# Side-chain swaps in a minibinder against interleukin-15

This site on interleukin-15 (isoform X1, from Hylinae tree frogs) poses a problem of mixed chemistry: a small nonpolar patch lies among many acidic side chains and a few basic ones. A binder must cover the patch while leaving those charges paired or exposed to water. Here, a 64-residue minibinder meets the site with two helices. All structures and outcomes are a model's predictions, and none is a laboratory measurement.

Target sequence: MNLWIMFILSIISLQNFACNQVFAESQKWKAIKKDLDTLEQASKGSIWDIRRSKYWARNYKSDLSLYTAKIDDYTETCIQPIFYCYCAEIKVVLEEMKISGDEKEAKELGNRLDHMRANLPSKNKLPDGCKKCEEYEEKSFNEFIDSFKTLAQKMNS

Starting binder: SEELEEKIAEEQQVASLLAAKAKKAQRRLDELPEGDDEEEERIRAKLQAHMLMYGSVMEELRAM

A model of the two together, with the target as the first chain:
């Protein structure tokens, strides 16, 4: 048996596995971006409109304050913790909507959130050099969604 | 199970965010100039909502 042939075959197998993992990750981030586009359209439509939101009429979308990372924070090691922070922020919005009596809208938001999170499960340990969620600057809902879409676009390329 | 561990991690992160938001609402309330009754009412409502949500999440965590 030629040992260098076995070594070369092992390298080829690892390269094929790595390529498949990169493609699968890109498809997950495309799905997340599509969910974010849907959420953005819902936020611009009637779901969080003054005519339909009982609790948030005075706290229209521009009054929401969400911890939002900057593009410079989107490092390879911190992307997943930041994704988790963003999902947690959406969960808080969902719970605020439920308290205000917007249960149908909150259920639709919750289904989108569940779909996004199913793509990227994460452990709770924060890597060294990554900020906690509350250490990011607070932004409006529109700025938050734009930053979240930028994160998804960066991971898709 | 991994599914339960993921749910616990999610709820812990939501609890951490709610605590931070409640603490910020309290600071805003402490710094608010006297006489802005409408803004005071808005901040107190957010503080109360975040504190109630925090308590609910912590109760769920204890039940897990």

Each variant is made from, and compared with, the baseline, meaning the best design so far. Swaps always refer to binder residues.

## 1. A20V

A20, in helix 1, rests against target E134. Enlarging it to valine is predicted to be harmless but no improvement, so the baseline stands. V20 meets the same glutamate, suggesting that the extra methyl groups fit without finding a new partner.

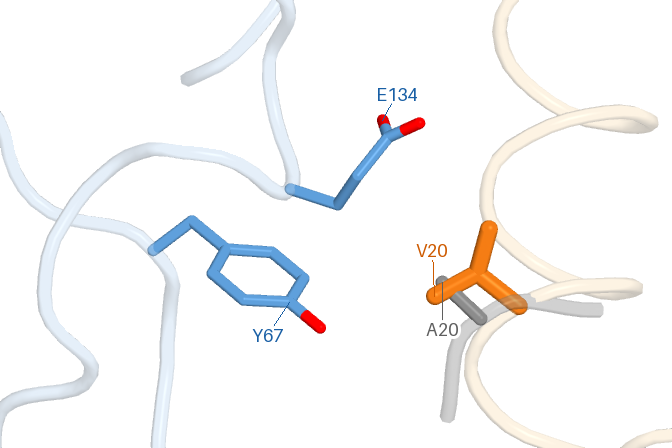
A20V near target Y67 and E134, with the old side chain in gray, the new one in orange and target residues in blue. In every panel, a dashed line is a polar contact in that particular model; the discussion ignores those that don't recur across predictions.

## 2. K46R

Arginine replaces K46 of helix 2, which only grazes target N59 and E96. Expected affinity is essentially unchanged, and lysine stays. R46 forms a salt bridge with target E96, a gain perhaps offset as binder Q13 loses contact with target C133.

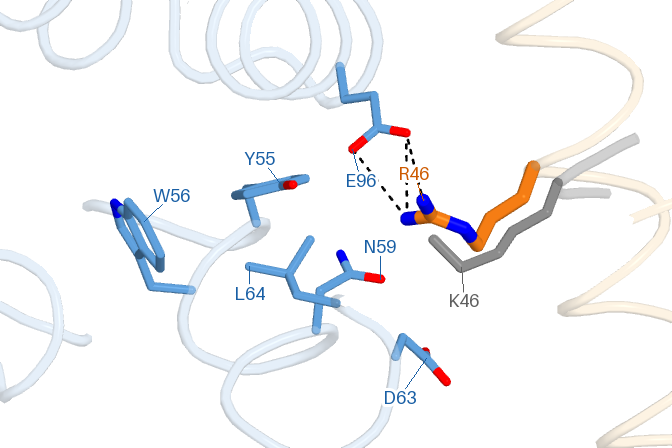
K46R with target N59, D63 and E96.

## 3. E6L, Q13W and M53A

In helix 1, E6 brushes target P121, and Q13 lies against target Y84, A88 and C133. In helix 2, M53 covers target E95, E96 and I99. Together, the three swaps are predicted to be helpful, and this variant becomes the baseline.

L6 skims target S122 and K123, W13 contacts target Y84, C85 and C133, and A53 retains target E95 and E96. Binder V14 also reaches target V92. This comparison alone cannot assign credit to any one swap.

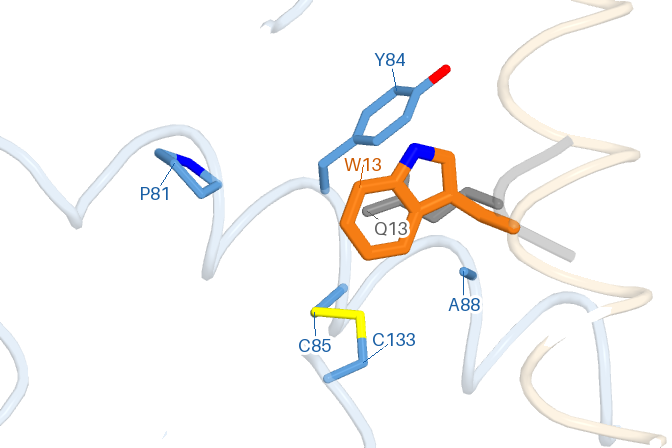
Q13W with target Y84, C85, A88 and C133.

## 4. A53M

This swap restores methionine where A53 sits against target E95 and E96. It is expected to reduce affinity, so alanine stays. M53 touches the same pair, but the binder shifts and its E11 loses a salt bridge to target K91. A small residue probably lets helix 2 seat better, which supports a contribution from M53A in variant 3.

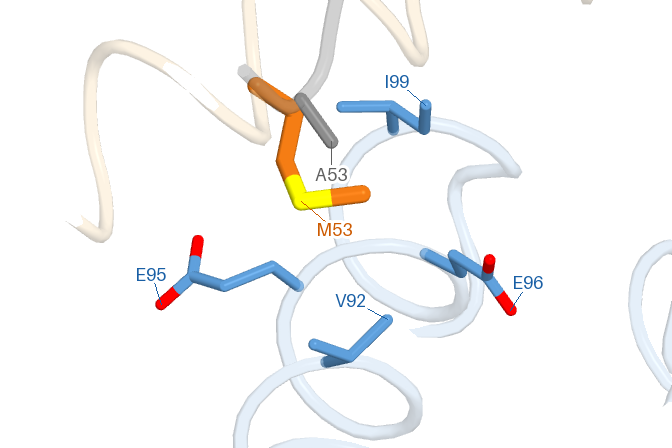
A53M with target V92, E95, E96 and I99.

## 5. V14M

V14 in helix 1 nestles among target A88, K91 and V92. Methionine here is predicted to be very harmful and is not kept. M14 holds only target A88, the binder moves, and binder L17 loses target V92. The longer side chain apparently cannot fit the space that compact valine fills.

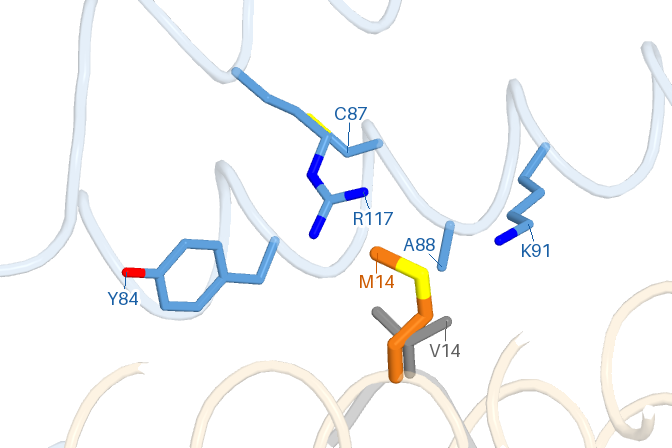
V14M near target A88 and K91, with the old binder superimposed on the new pose.

## 6. S16Y

Tyrosine replaces S16, a helix 1 residue in faint contact with target E134. The prediction is neutral, leaving the baseline in place. Y16 lies against that glutamate and hydrogen-bonds to it, but binder W13 loses target Y84, and the changes may cancel.

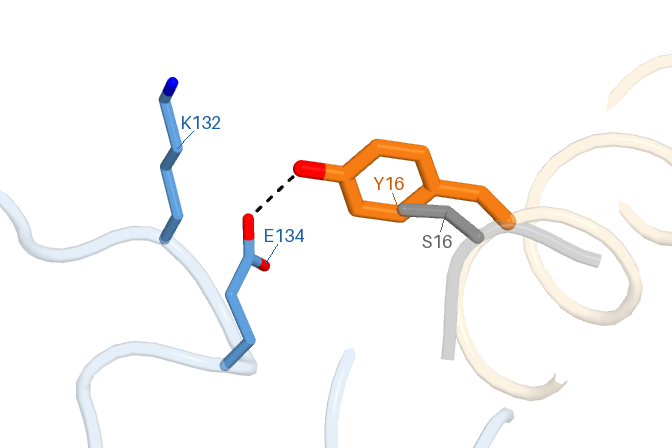
S16Y beside target K132 and E134.

## 7. L6A, E10N and A53Y

L6 lightly touches target S122 and K123, E10 in helix 1 pairs with target R117, and A53 contacts target E95 and E96. Swapping all three is expected to reduce affinity sharply, and none is retained. The binder cannot be placed reliably, so its new contacts are unknown. Charge loss at position 10 and crowding at 53 are both plausible causes.

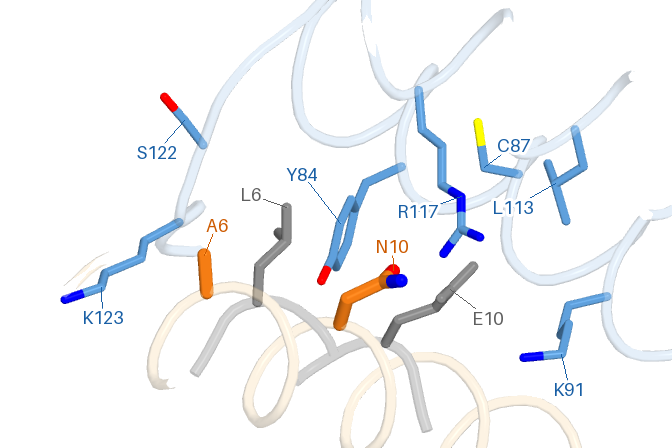
E10N and L6A near target R117, S122 and K123, with the variant superimposed on the baseline pose.

## 8. E10V

E10, which rests on target R117 and forms a salt bridge with it, now changes alone. Valine is predicted to be harmful, so glutamate remains. V10 contacts target P121 instead, and the displaced binder loses the contacts of its E11 and V14 with target K91. The charge pair likely helps position helix 1.

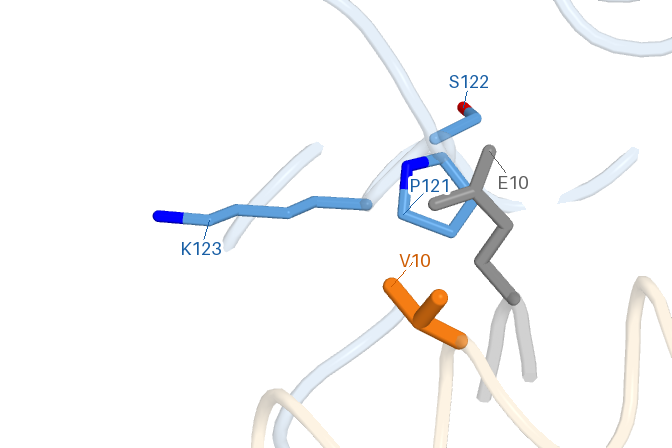
E10V near target P121, S122 and K123, with the old binder superimposed on the new pose.

## 9. L18F

In the baseline, L18 of helix 1 touches target V92 and E96. A large reduction in affinity is expected with phenylalanine, and leucine stays. F18 meets target K91 and V92, while binder V14 loses target V92 and binder V57 loses target E95. The rigid ring seems to push neighboring side chains out of place.

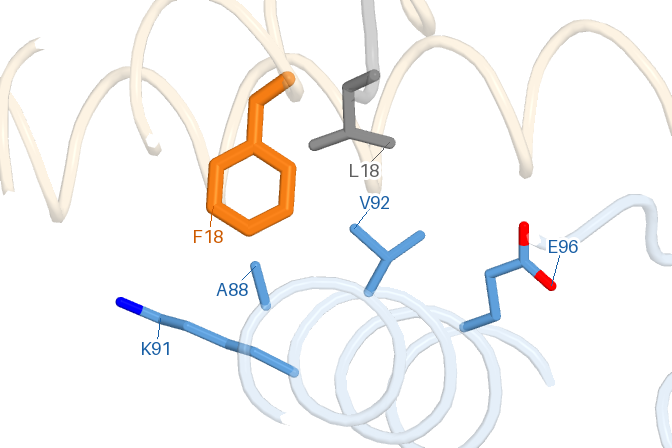
L18F with target A88, K91, V92 and E96.

## 10. L17M, A20I and A53R

L17 in helix 1 is surrounded by target Y67, A88, E89, V92 and C133. A20 just reaches target Y67 and E134, and A53 lies on target E95 and E96. The combination is predicted to be very harmful and is dropped. No dependable binding arrangement emerges. Reshaping position 17 or adding bulk at 53 could spoil the fit, but their effects cannot be separated.

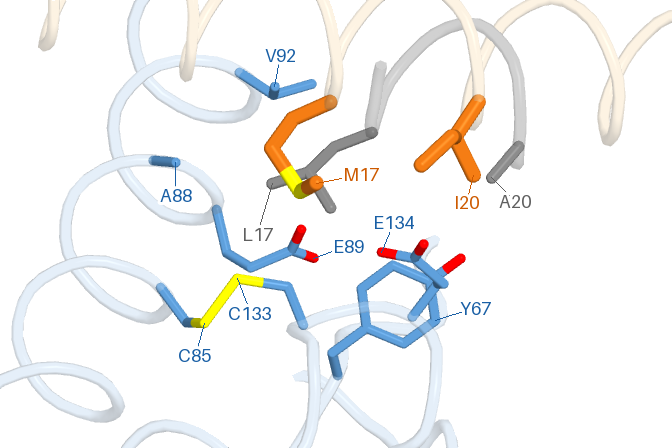
L17M and A20I with target Y67, A88, V92 and E134.

## 11. E5D, A20G and R42S

E5 in helix 1 has no stable target partner, A20 grazes target Y67 and E134, and R42 in helix 2 brushes target S62. These swaps are expected to reduce affinity greatly, so the baseline holds. In the shifted complex, G20 only skims target Y67, and D5 and S42 make no lasting contact. Such light contacts explain little, although all three replacements generally favor helices less and may weaken the scaffold.

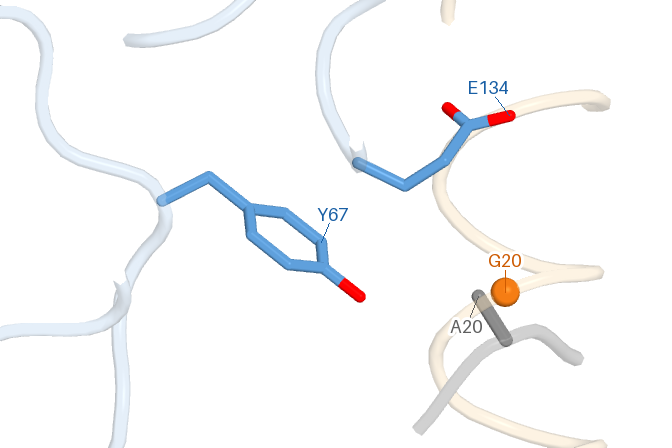
A20G with target Y67 and E134.

## 12. L52Q

L52 in helix 2 leans on target I99. Glutamine is predicted to be harmless, with no gain to carry forward. Q52 keeps the contact, suggesting that this position does not require a fully nonpolar side chain.

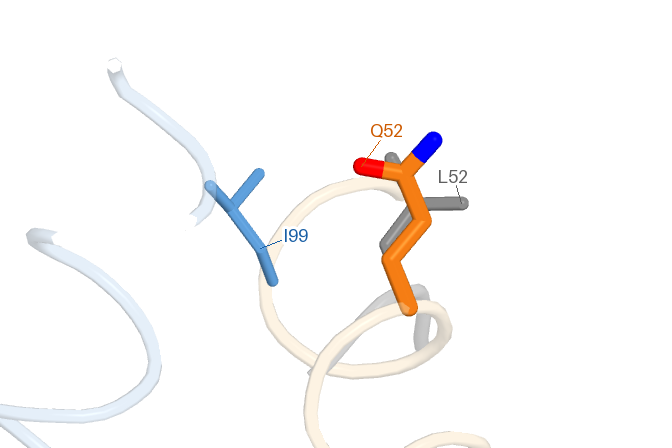
L52Q beside target I99.

## 13. V57Y

Tyrosine replaces V57, which lies in helix 2 against target E95. Expected affinity falls, and valine is retained. Y57 contacts target K91 instead, the binder shifts, and its E11 no longer pairs with that lysine. The ring may intrude on the space the salt bridge needs.

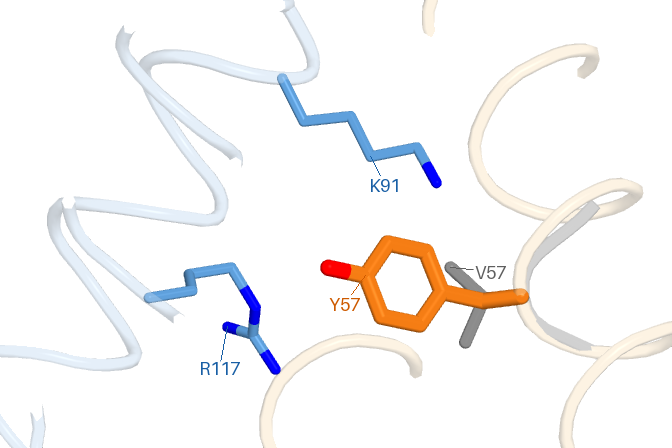
V57Y near target K91 and R117, with the old binder superimposed on the new pose.

## 14. L6A, L17E and K21Y

L6 grazes target S122 and K123, while L17 covers the patch around target A88 and V92. K21, also in helix 1, pairs with target E89, touches target V92 and hydrogen-bonds to the backbone of target S65. The three swaps are predicted to be severely harmful and are discarded. The binder's placement becomes uncertain. A likely cause is that the variant puts a carboxylate into a nonpolar patch beside target E89 while removing a nearby positive charge.

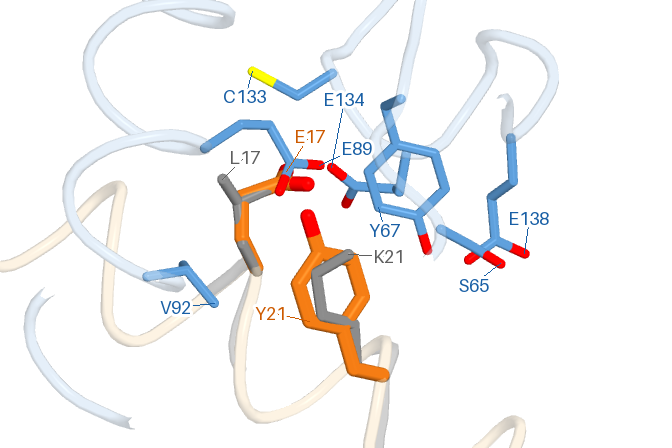
K21Y and L17E near target S65, Y67, E89 and V92, with the variant superimposed on the baseline pose.

## 15. A49R

A49 in helix 2 scarcely reaches target E96. Arginine is expected to enhance affinity and enters the baseline. R49 forms a salt bridge with target E96, hydrogen-bonds to target N59 and rests on target Y55. Its length and charge appear to engage polar groups that alanine cannot.

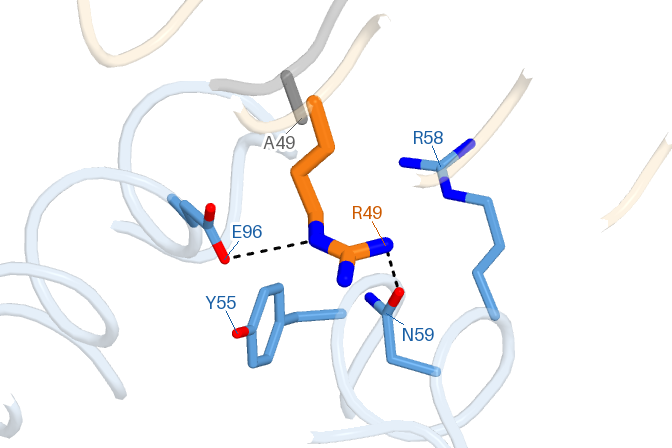
A49R with target Y55, R58, N59 and E96.

## 16. V14Y, K46L and R49S

V14 contacts target A88, K91 and V92, K46 hydrogen-bonds to target S65, and R49 engages target Y55, N59 and E96. This set is predicted to be harmful and is not adopted. The binder shifts: Y14 loses target V92, L46 touches target E96, and S49 meets target I99. Both the bulk at position 14 and the removal of two positive charges may contribute.

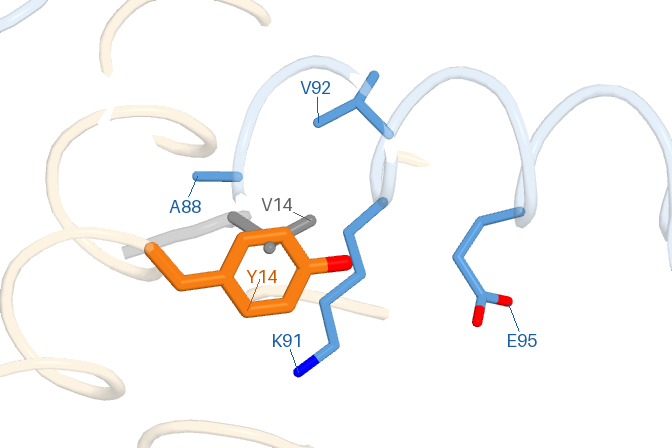
V14Y with target A88, K91, V92 and E95.

## 17. W13Q

W13, lying against target Y84, C85 and C133, returns to glutamine. The swap is predicted to be helpful and is kept. Q13 contacts target A88, and binder A20 settles against target E134. The smaller residue may let helix 1 sit closer, suggesting that tryptophan is not the source of the gain in variant 3.

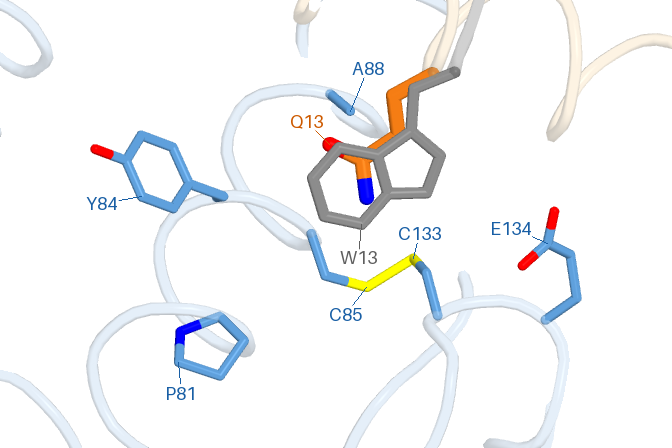
W13Q with target Y84, C85, A88, C133 and E134.

## What the predictions favor

Variant 17 is the best design overall. It carries E6L, A49R and M53A, has a confidently modelled interface, and is predicted to bind far better than the starting design.

Final binder: SEELELKIAEEQQVASLLAAKAKKAQRRLDELPEGDDEEEERIRAKLQRHMLAYGSVMEELRAM

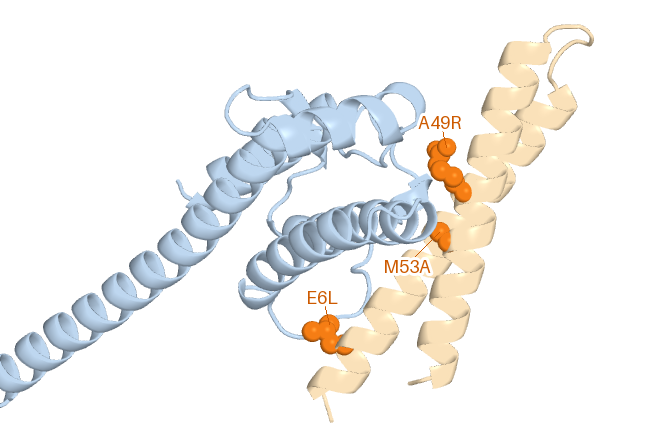
The final complex, with the target in pale blue, the binder in pale orange and side chains that differ from the start as orange spheres.

The predictions favor an aliphatic core of binder V14, L17 and L18 over the patch around target A88 and V92. Shape matters here, since methionine at 14 and phenylalanine at 18 are each strongly disfavored. Support for L17 comes only from its contacts and from combined swaps.

Around this core, complementary charges are favored, most clearly an acid at binder position 10 for target R117 and arginine at 49, which pairs with target D63 and E96 in the final model. Binder E11 also pairs with target K91, and binder K21 with target E89 and E138, though neither is tested alone.

Binder position 53 does better with alanine than methionine, and 13 with glutamine than tryptophan. Positions 16, 20, 46 and 52 tolerate the single swaps tried, and the contribution of L6 is unresolved. The predictions argue against added bulk at 13, 14, 18, 53 and 57, against removing the charge at 10, and, more tentatively, against an acid in the core or residues that weaken the helices.